# Reading a Flavodoxin Surface: Lessons in Binder Design

W86 is the residue to notice first on this face of the target. It sits in a loop beside W85 and Y87, an aromatic patch close to the hydroxyl-lined turn S10–T15, the glycine-rich stretch S113–S116 and two positive charges, R16 and R17. The target is flavodoxin, a small electron-carrying protein that holds a flavin cofactor. The binder is a 69-residue miniprotein, rich in acidic and tyrosine residues.

Target, flavodoxin: MSKKLVAYFSCSGVTRRVAEAIARETGADLFEIKPEVPYTGADLDWTDPKSRTTKEKDDRSIRPGTVGDIDVSGYDTVYVGFPIWWYDAPNIVYGFLESHDFTGKAMGAFATSGGSGMGSIDSNLAKACPGAKWGKGKRFTSASAGEVSAWADSI

Binder, starting design: MKKLKLDPDSIDPVEGTTSKGDTFYVMPAGYDYDDDDYDYEEPEIEDFDDYDDAEEYLESRYRVRVVRR

The predicted pose of the binder on its target:
């Protein structure tokens, strides 16, 4: 049985729009990686050296608490989505990946950003998920059905 | 054609350095993220003498925010 999951982190909803489009085009289940303590505008202020996201950049071992969970054992394909933070996935996404067994699954990262591309993100995520089969991730600039379907099919 | 969809959640500023050794960061600003028709112009980082020149030029020419660390 082939099942697909879209797991995503989003604050303002831009990444969520892409995640919802992927779920629509693929029939995947949708799961939000939801922080127990939501990020505020002050938390997202990258110009403040003491903001929450700056502290997370400076200490990549921080794993924010989350609300809810999902059993990933039934999924063959998992799409993982996030806004790009400091040219990588946010720590909360690594927390999700580290909390589950993705061995043997096809994995693909989708990202939204202010201009940066995927860079080394695919290799960084692969190190966090030993045994997973990571495809080529994509930074999305729209949530069009054609663009989403083409990428999702490549995973 | 392709439209750059900016994510206000993202934190991926472009780093620049001035001739006097100032380090600065440039990130998109002032865009309506719900507007599918917005037109983002990626800034061209010039050879700036100092931070004030970089900030003045870039923020006046582009829809960006420039900061120094």
């Amino acid at each position: 049985m082939s099942k697909k999951l879209v797991a995503y982190f989003s604050c303002s909803g831009v990444t969520r729009r892409v995640a919802e489009a992927i779920a629509r085009e693929t029939g995947a289940d949708l799961f939000e990686i939801k922080p127990e303590v939501p990020y505020t505008g002050a938390d997202l202020d990258w110009t403040d050296p003491k903001s929450r996201t700056t502290k997370e950049k400076d200490d990549r071992s921080i794993r924010p608490g989350t609300v809810g969970d999902i059993d990933v054992s039934g999924y063959d394909t998992v799409y993982v989505g996030f806004p790009i933070w400091w040219y990588d996935a946010p720590n909360i996404v690594y927390g999700f990946l580290e909390s589950h067994d993705f061995t043997g699954k096809a994995m693909g990262a989708f990202a939204t950003s202010g201009g940066s591309g995927m860079g080394s993100i695919d290799s960084n995520l692969a190190k966090a998920c030993p045994g997973a089969k990571w495809g080529k991730g994509k930074r999305f600039t729209s949530a069009s059905a054609g663009e989403v379907s083409a990428w999702a099919d490549s995973i | 054609m392709k439209k750059l969809k900016l994510d206000p959640d993202s934190i991926d500023p472009v780093e620049g350095t001035t001739s006097k050794g100032d380090t600065f960061y440039v990130m998109p600003a002032g865009y309506d993220y719900d507007d599918d028709d917005y037109d983002y112009e990626e800034p061209e980082i010039e050879d700036f003498d100092d931070y004030d020149d970089a900030e003045e030029y870039l923020e006046s020419r582009y829809r960006v925010r420039v900061v120094r660390r």

Everything here, structures and outcomes alike, comes from a structure prediction model and has not been measured; real binding may differ.

Each round tests one or more swaps on the reference, meaning the best design so far. The first reference is the starting design, for which the model offers no placement on the target that it trusts. Early rounds therefore have no reliable contacts to compare.

## D9T and P13L

The model suggests that D9T with P13L leaves affinity for the target lower than before. Both positions lie in a binder loop. D9T removes a negative charge and P13L removes a rigid ring, but without a trusted pose the contacts cannot say which matters. The starting design remains the reference.

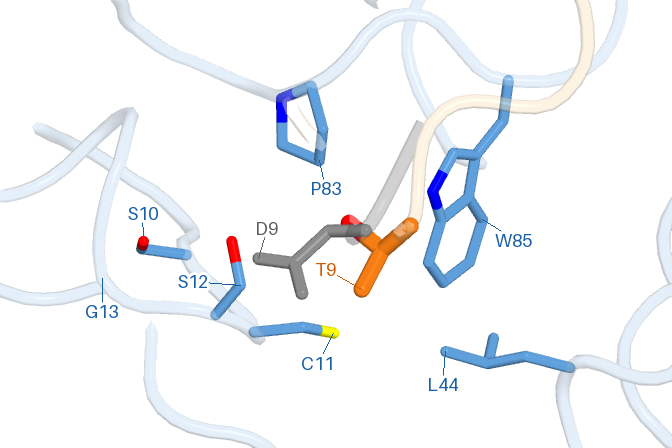
Close-up of D9T, with the old side chain in gray, the new one in orange and target residues, including S10, C11, S12 and W85, in blue. These views use one predicted model apiece and draw its polar contacts as dashes; the text counts only contacts that most of the models share.

## K5H, D9N and Y25F

Predicted affinity for the target after K5H, D9N and Y25F: reduced. K5 and Y25 sit in strands, D9 in the loop. D9N keeps a similar size but gives up the charge, while Y25F drops a hydroxyl. With no dependable pose before or after, the cause stays open, and the reference is unchanged.

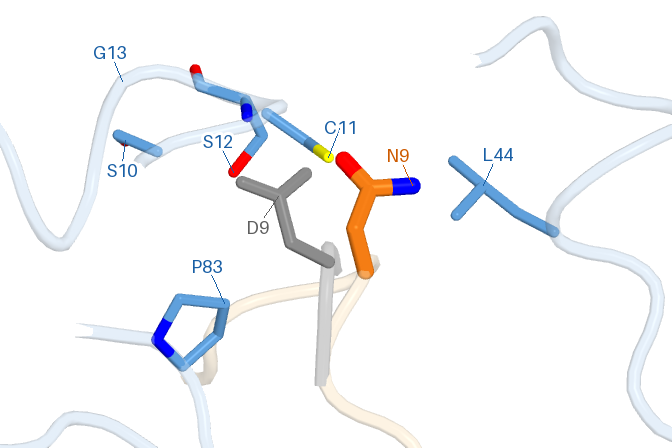
Close-up of D9N, with target residues including S10, C11, S12 and P83.

## L4V and D12Y

The L4V and D12Y variant shows poorer predicted binding. L4V is a mild trim within a strand; D12Y is more drastic, replacing a small acid in the loop with a bulky aromatic. That contrast makes D12Y the natural suspect, but no contact confirms it. The reference stays put.

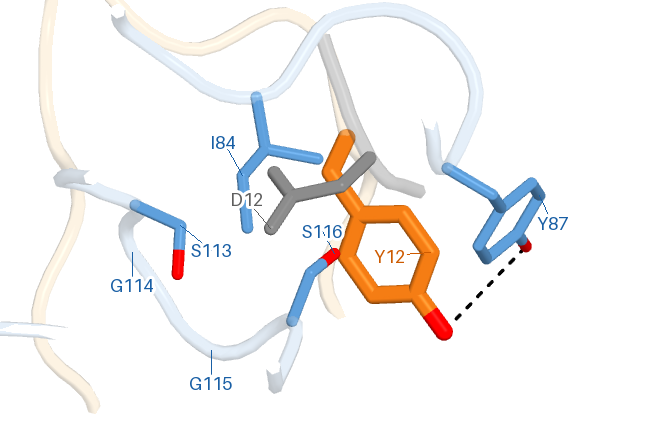
Close-up of D12Y, with target residues including I84, Y87, G114 and S116.

## P13D and V67P

It would seem, from the prediction, that P13D with V67P leaves affinity for the target lower. P13D puts a charge in the loop, and V67P puts a proline in a strand. Proline often disturbs strands, which may contribute, though there is again no trusted interface to check. The reference does not move.

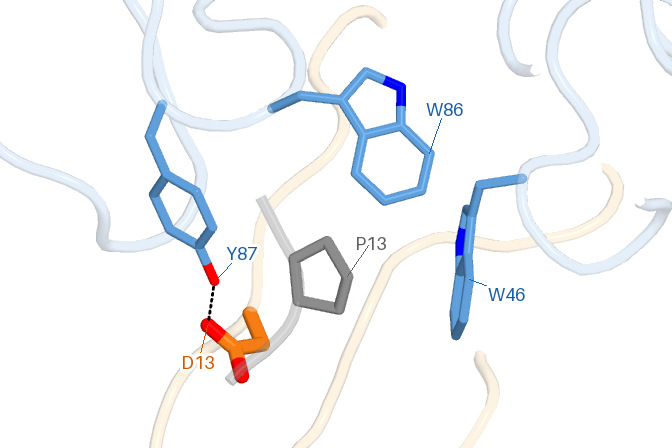
Close-up of P13D, with target residues W46, W86 and Y87.

## L6W, D9Q and P13Q

Predicted binding to the target after L6W, D9Q and P13Q: reduced, tentatively. L6W enlarges a strand residue, D9Q exchanges an acid for a longer neutral side chain, and P13Q exchanges a ring for a flexible polar chain. The contacts offer no explanation, and the starting design is still the reference.

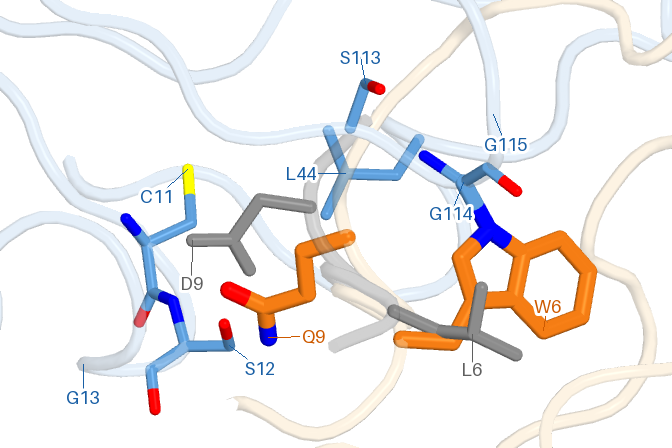
Close-up of D9Q and L6W, with target residues including C11, S12, S113 and G114.

## V14L, P43V and R69P

Computed for V14L, P43V and R69P together: much tighter binding to the target. The model now trusts a pose. In it, L14, in the loop, rests against the target's G114, while V43 in a strand and P69 near the chain's end have no steady contact with the target. Leucine's extra length may help at 14, but the trio was tested only as a set, so no single swap earns the credit. All three carry forward into the new reference.

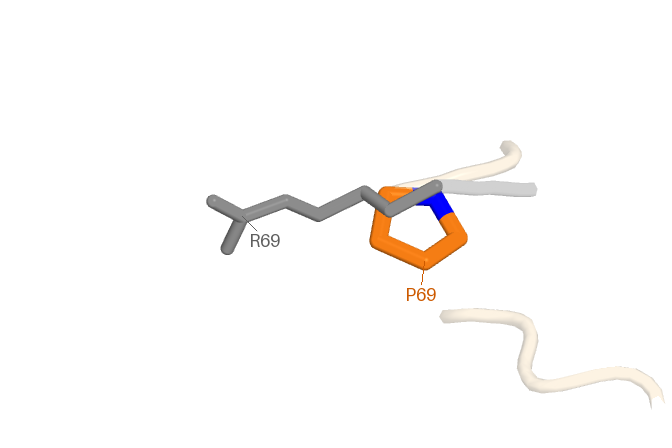
Close-up of R69P, with the old binder laid onto the new pose and no target residue near enough to be drawn.

## I11Y, Y25F and V67Q

The model suggests that I11Y, Y25F and V67Q leave affinity for the target far lower than before. In the reference, I11 nestles among the target's W46, T53, W85 and W86, and its backbone hydrogen-bonds with the backbones of I84 and W86. Y25 touches W46, and V67 covers W46 and T47. The variant has no trusted pose. One likely strain is V67Q, which sets a polar side chain against an aromatic one. The reference is kept.

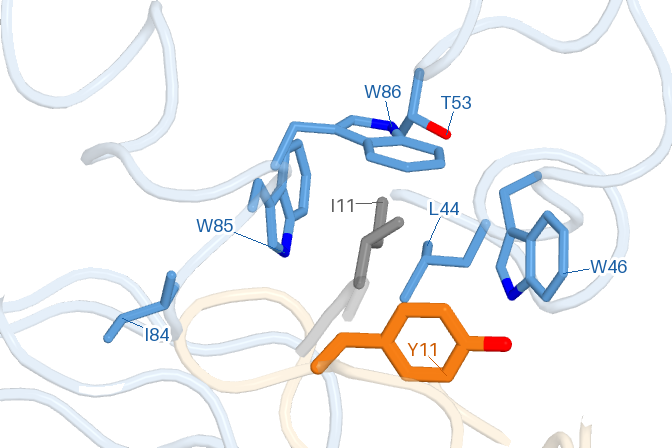
Close-up of I11Y, with the variant laid onto the earlier design's pose and target residues including W46, T53, W85 and W86.

## I11L, Y38G and D39I

Predicted affinity for the target after I11L, Y38G and D39I: greatly reduced. I11 holds the tryptophan pocket just described. Y38 lies against the target's S12, with backbone hydrogen bonds to S12 and R17, and D39 forms a salt bridge with R17. The variant loses its trusted pose. D39I cannot keep that salt bridge, which probably hurts, though the other two swaps may share the blame. The reference holds.

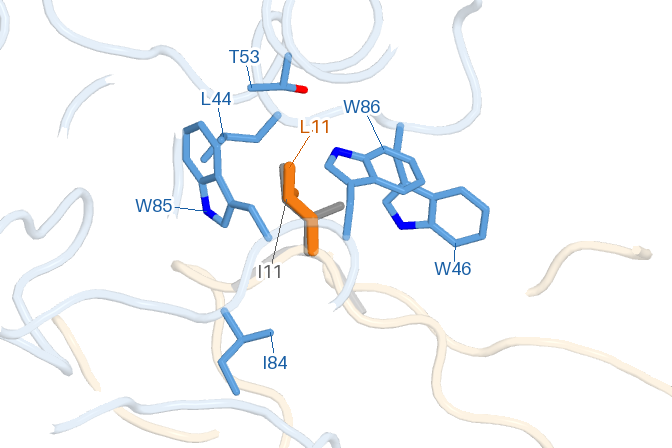
Close-up of I11L, with target residues including W46, T53, W85 and W86.

## Y33A and D39L

The Y33A and D39L variant shows far poorer predicted binding. Y33's ring covers the target's C11, S12, G41 and L44, while D39 pairs with R17. Afterwards no pose is trusted. Alanine is too small to cover what tyrosine covered, and leucine has no charge to offer R17, so both losses are plausible causes. Neither swap is kept.

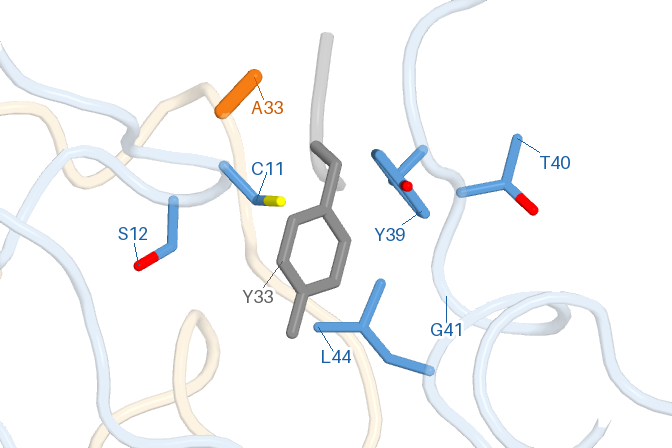
Close-up of Y33A, with the variant laid onto the earlier design's pose and target residues including C11, S12, G41 and L44.

## K5I, P8V and D36N

It would seem that K5I, P8V and D36N leave predicted affinity for the target about where it was. K5 loses its contact with the target's T141, and I5 only grazes G114. V8 still meets S12 but not V14. D36's salt bridge with R16 becomes an ordinary hydrogen bond from N36, whose backbone bond to R16 survives. Elsewhere, the binder's Y33 gains T40 and Y40 gains F140, while S10 loses its bond to G114's backbone. Small gains may offset small losses. The swaps are not carried forward.

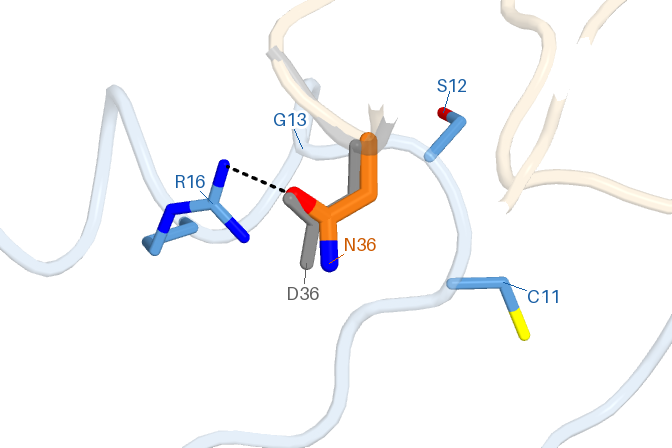
Close-up of D36N, with target residues C11, S12, G13 and R16.

## D12S and D36E

Predicted binding to the target after D12S and D36E: sharply reduced, tentatively. In the reference, D12's side chain hydrogen-bonds to the backbones of G114, G115 and S116 and to S116's side chain. D36 pairs with R16. The variant has no trusted pose. Serine is shorter and uncharged, so it may hold the glycine-rich stretch less well; D36E keeps its charge but is longer. The pair cannot be separated, and the reference stands.

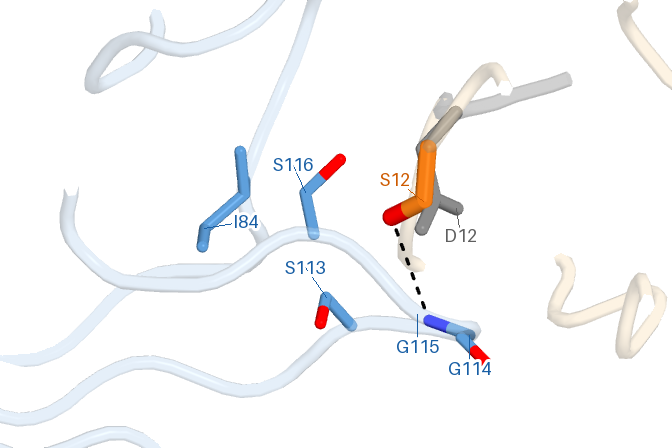
Close-up of D12S, with target residues including S113, G114, G115 and S116.

## D9F, S10I and I11W

Computed for D9F, S10I and I11W: much weaker binding to the target. D9 is the reference's busiest polar residue, its side chain hydrogen-bonding to S10, S12 and T15 and to several backbones in the same turn. S10 reaches G114's backbone, and I11 fills the tryptophan pocket. No trusted pose remains. Greasy side chains at 9 and 10 cannot replace those hydrogen bonds, a probable reason for the loss. The reference is unchanged.

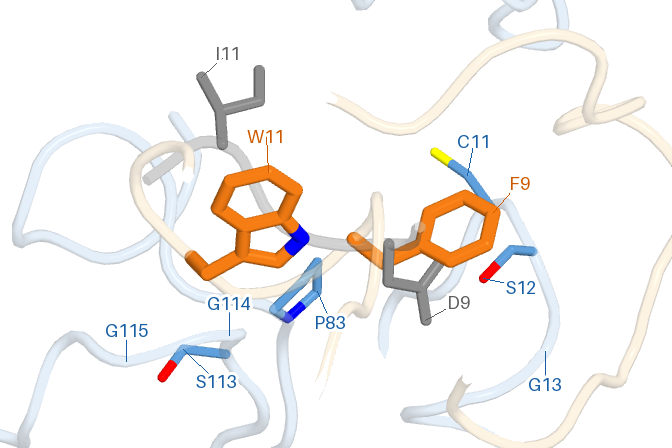
Close-up of D9F and I11W, with the variant laid onto the earlier design's pose and target residues including C11, S12, P83 and G114.

## D9N, D36E and V67P

The model suggests that D9N, D36E and V67P leave affinity for the target far lower than before. D9 serves the S10–T15 turn, D36 pairs with R16, and V67 covers W46 and T47. The trusted pose disappears. D9N can still hydrogen-bond but lacks the charge, which may matter here; V67P, in a strand, is an equally reasonable suspect. The reference remains.

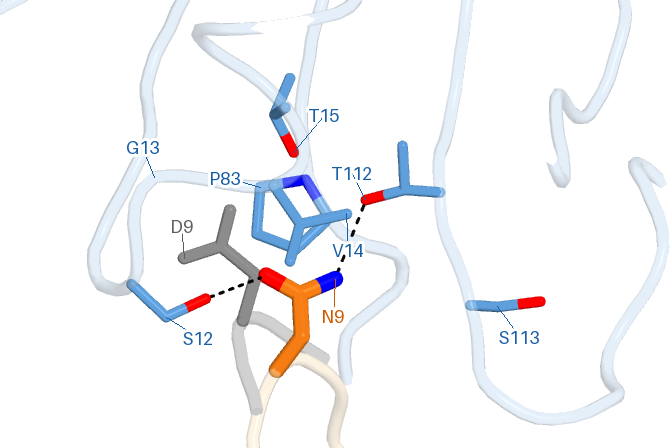
Close-up of D9N, with target residues including S12, V14, T15 and P83.

## D9M, S10F and Y40S

Predicted affinity for the target after D9M, S10F and Y40S: greatly reduced. D9 and S10 supply the hydrogen bonds already described. Y40 lies over the target's V14, T112, S113 and T141, and its side chain bonds to the backbones of S113 and F140. None of this survives in a trusted pose. Methionine and phenylalanine cannot supply the lost polar contacts, a likely part of the cause. The reference is kept.

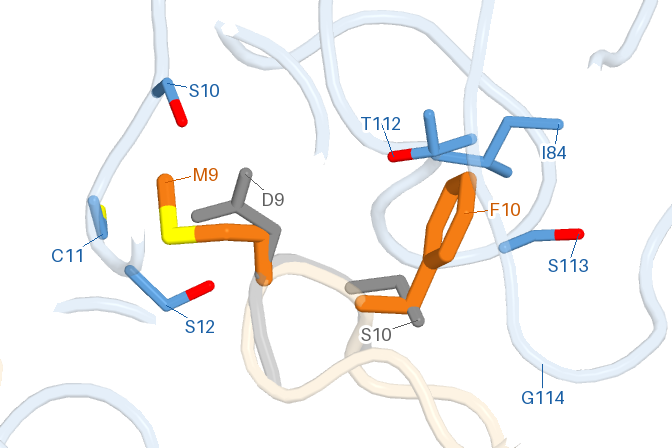
Close-up of D9M and S10F, with the variant laid onto the earlier design's pose and target residues including S10, S12, S113 and G114.

## D7P, D12E and D39S

The D7P, D12E and D39S variant shows far poorer predicted binding, yet here the pose can be read. P7 loses D7's hydrogen bonds to T112 and to S113's backbone. E12 keeps its bonds across G114, G115 and S116, while S39 merely grazes R17. D9 also loses some contacts in the S10–T15 turn, although P13 gains Y87. Losing acids at 7 and 39 is the likelier explanation, since E12 holds on. The reference stays.

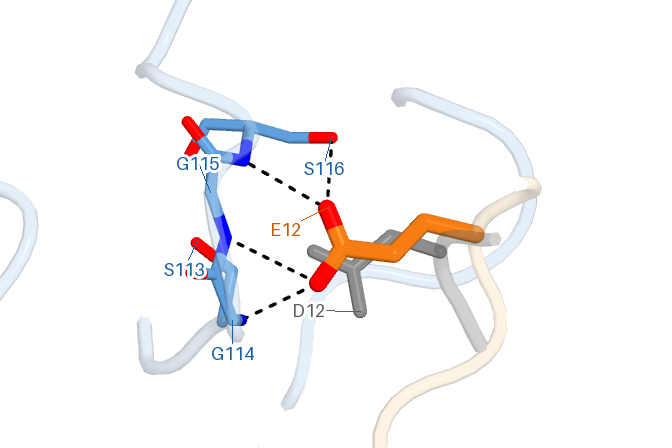
Close-up of D12E, with target residues S113, G114, G115 and S116.

## G16L and D22N

It would seem that G16L and D22N leave predicted affinity for the target higher. Both residues sit in strands, and neither has steady contact with the target before or after. Elsewhere, D12 gains S113 and Y40 gains F140. Those small gains may reflect an indirect effect, but the contacts do not really explain the result or separate the swaps. Both carry forward.

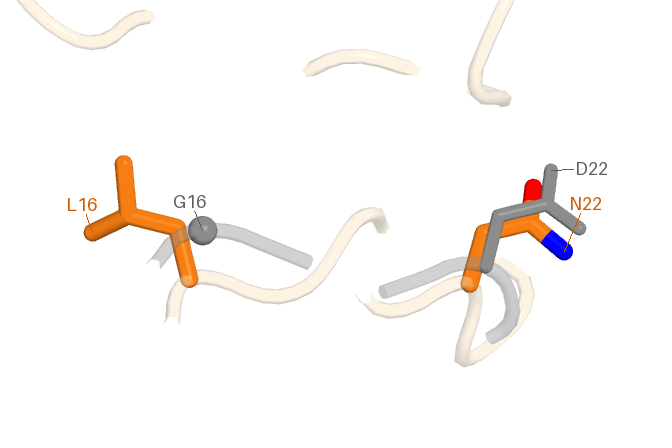
Close-up of G16L and D22N, with no target residue near enough to be drawn.

## The final design

The best design overall is this last variant, carrying V14L, P43V, R69P, G16L and D22N. It is predicted to bind far better than the start, with an interface the model trusts.

Binder, final design: MKKLKLDPDSIDPLELTTSKGNTFYVMPAGYDYDDDDYDYEEVEIEDFDDYDDAEEYLESRYRVRVVRP

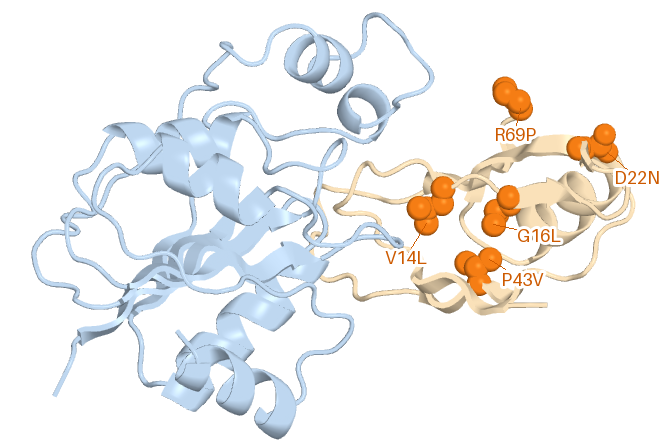
The whole final complex, with the target in pale blue, the binder in pale orange and the side chains that differ from the start as orange spheres.

## What this target wants from a binder

The predictions favor a loop that combines acids with one well-placed greasy residue. Position 9 wants aspartate for the S10–T15 turn: T, N, Q, F and M all came in losing sets. Position 12 also favors aspartate, facing G114–S116; glutamate kept the contacts, but its set still lost. S10 adds a bond to G114, and I11 suits the tryptophan pocket, where Y, L and W each appeared in failing combinations.

Around R16 and R17, acids at 36, 37 and 39 fit the charge. Position 36 looks tolerant of asparagine, while glutamate there appeared only in losing sets. Tyrosines at 33, 38 and 40 supply broad contact, and V67 offers a greasy face to W46.

Avoid trading the loop's acids for greasy side chains, shrinking the contact tyrosines, or placing proline or a polar residue at 67. Hold these lessons loosely: every round changed several residues at once, so no swap was ever judged alone. The gains at 14, 16, 22, 43 and 69 also teach that helpful changes can lie away from the interface, for reasons the contacts do not show.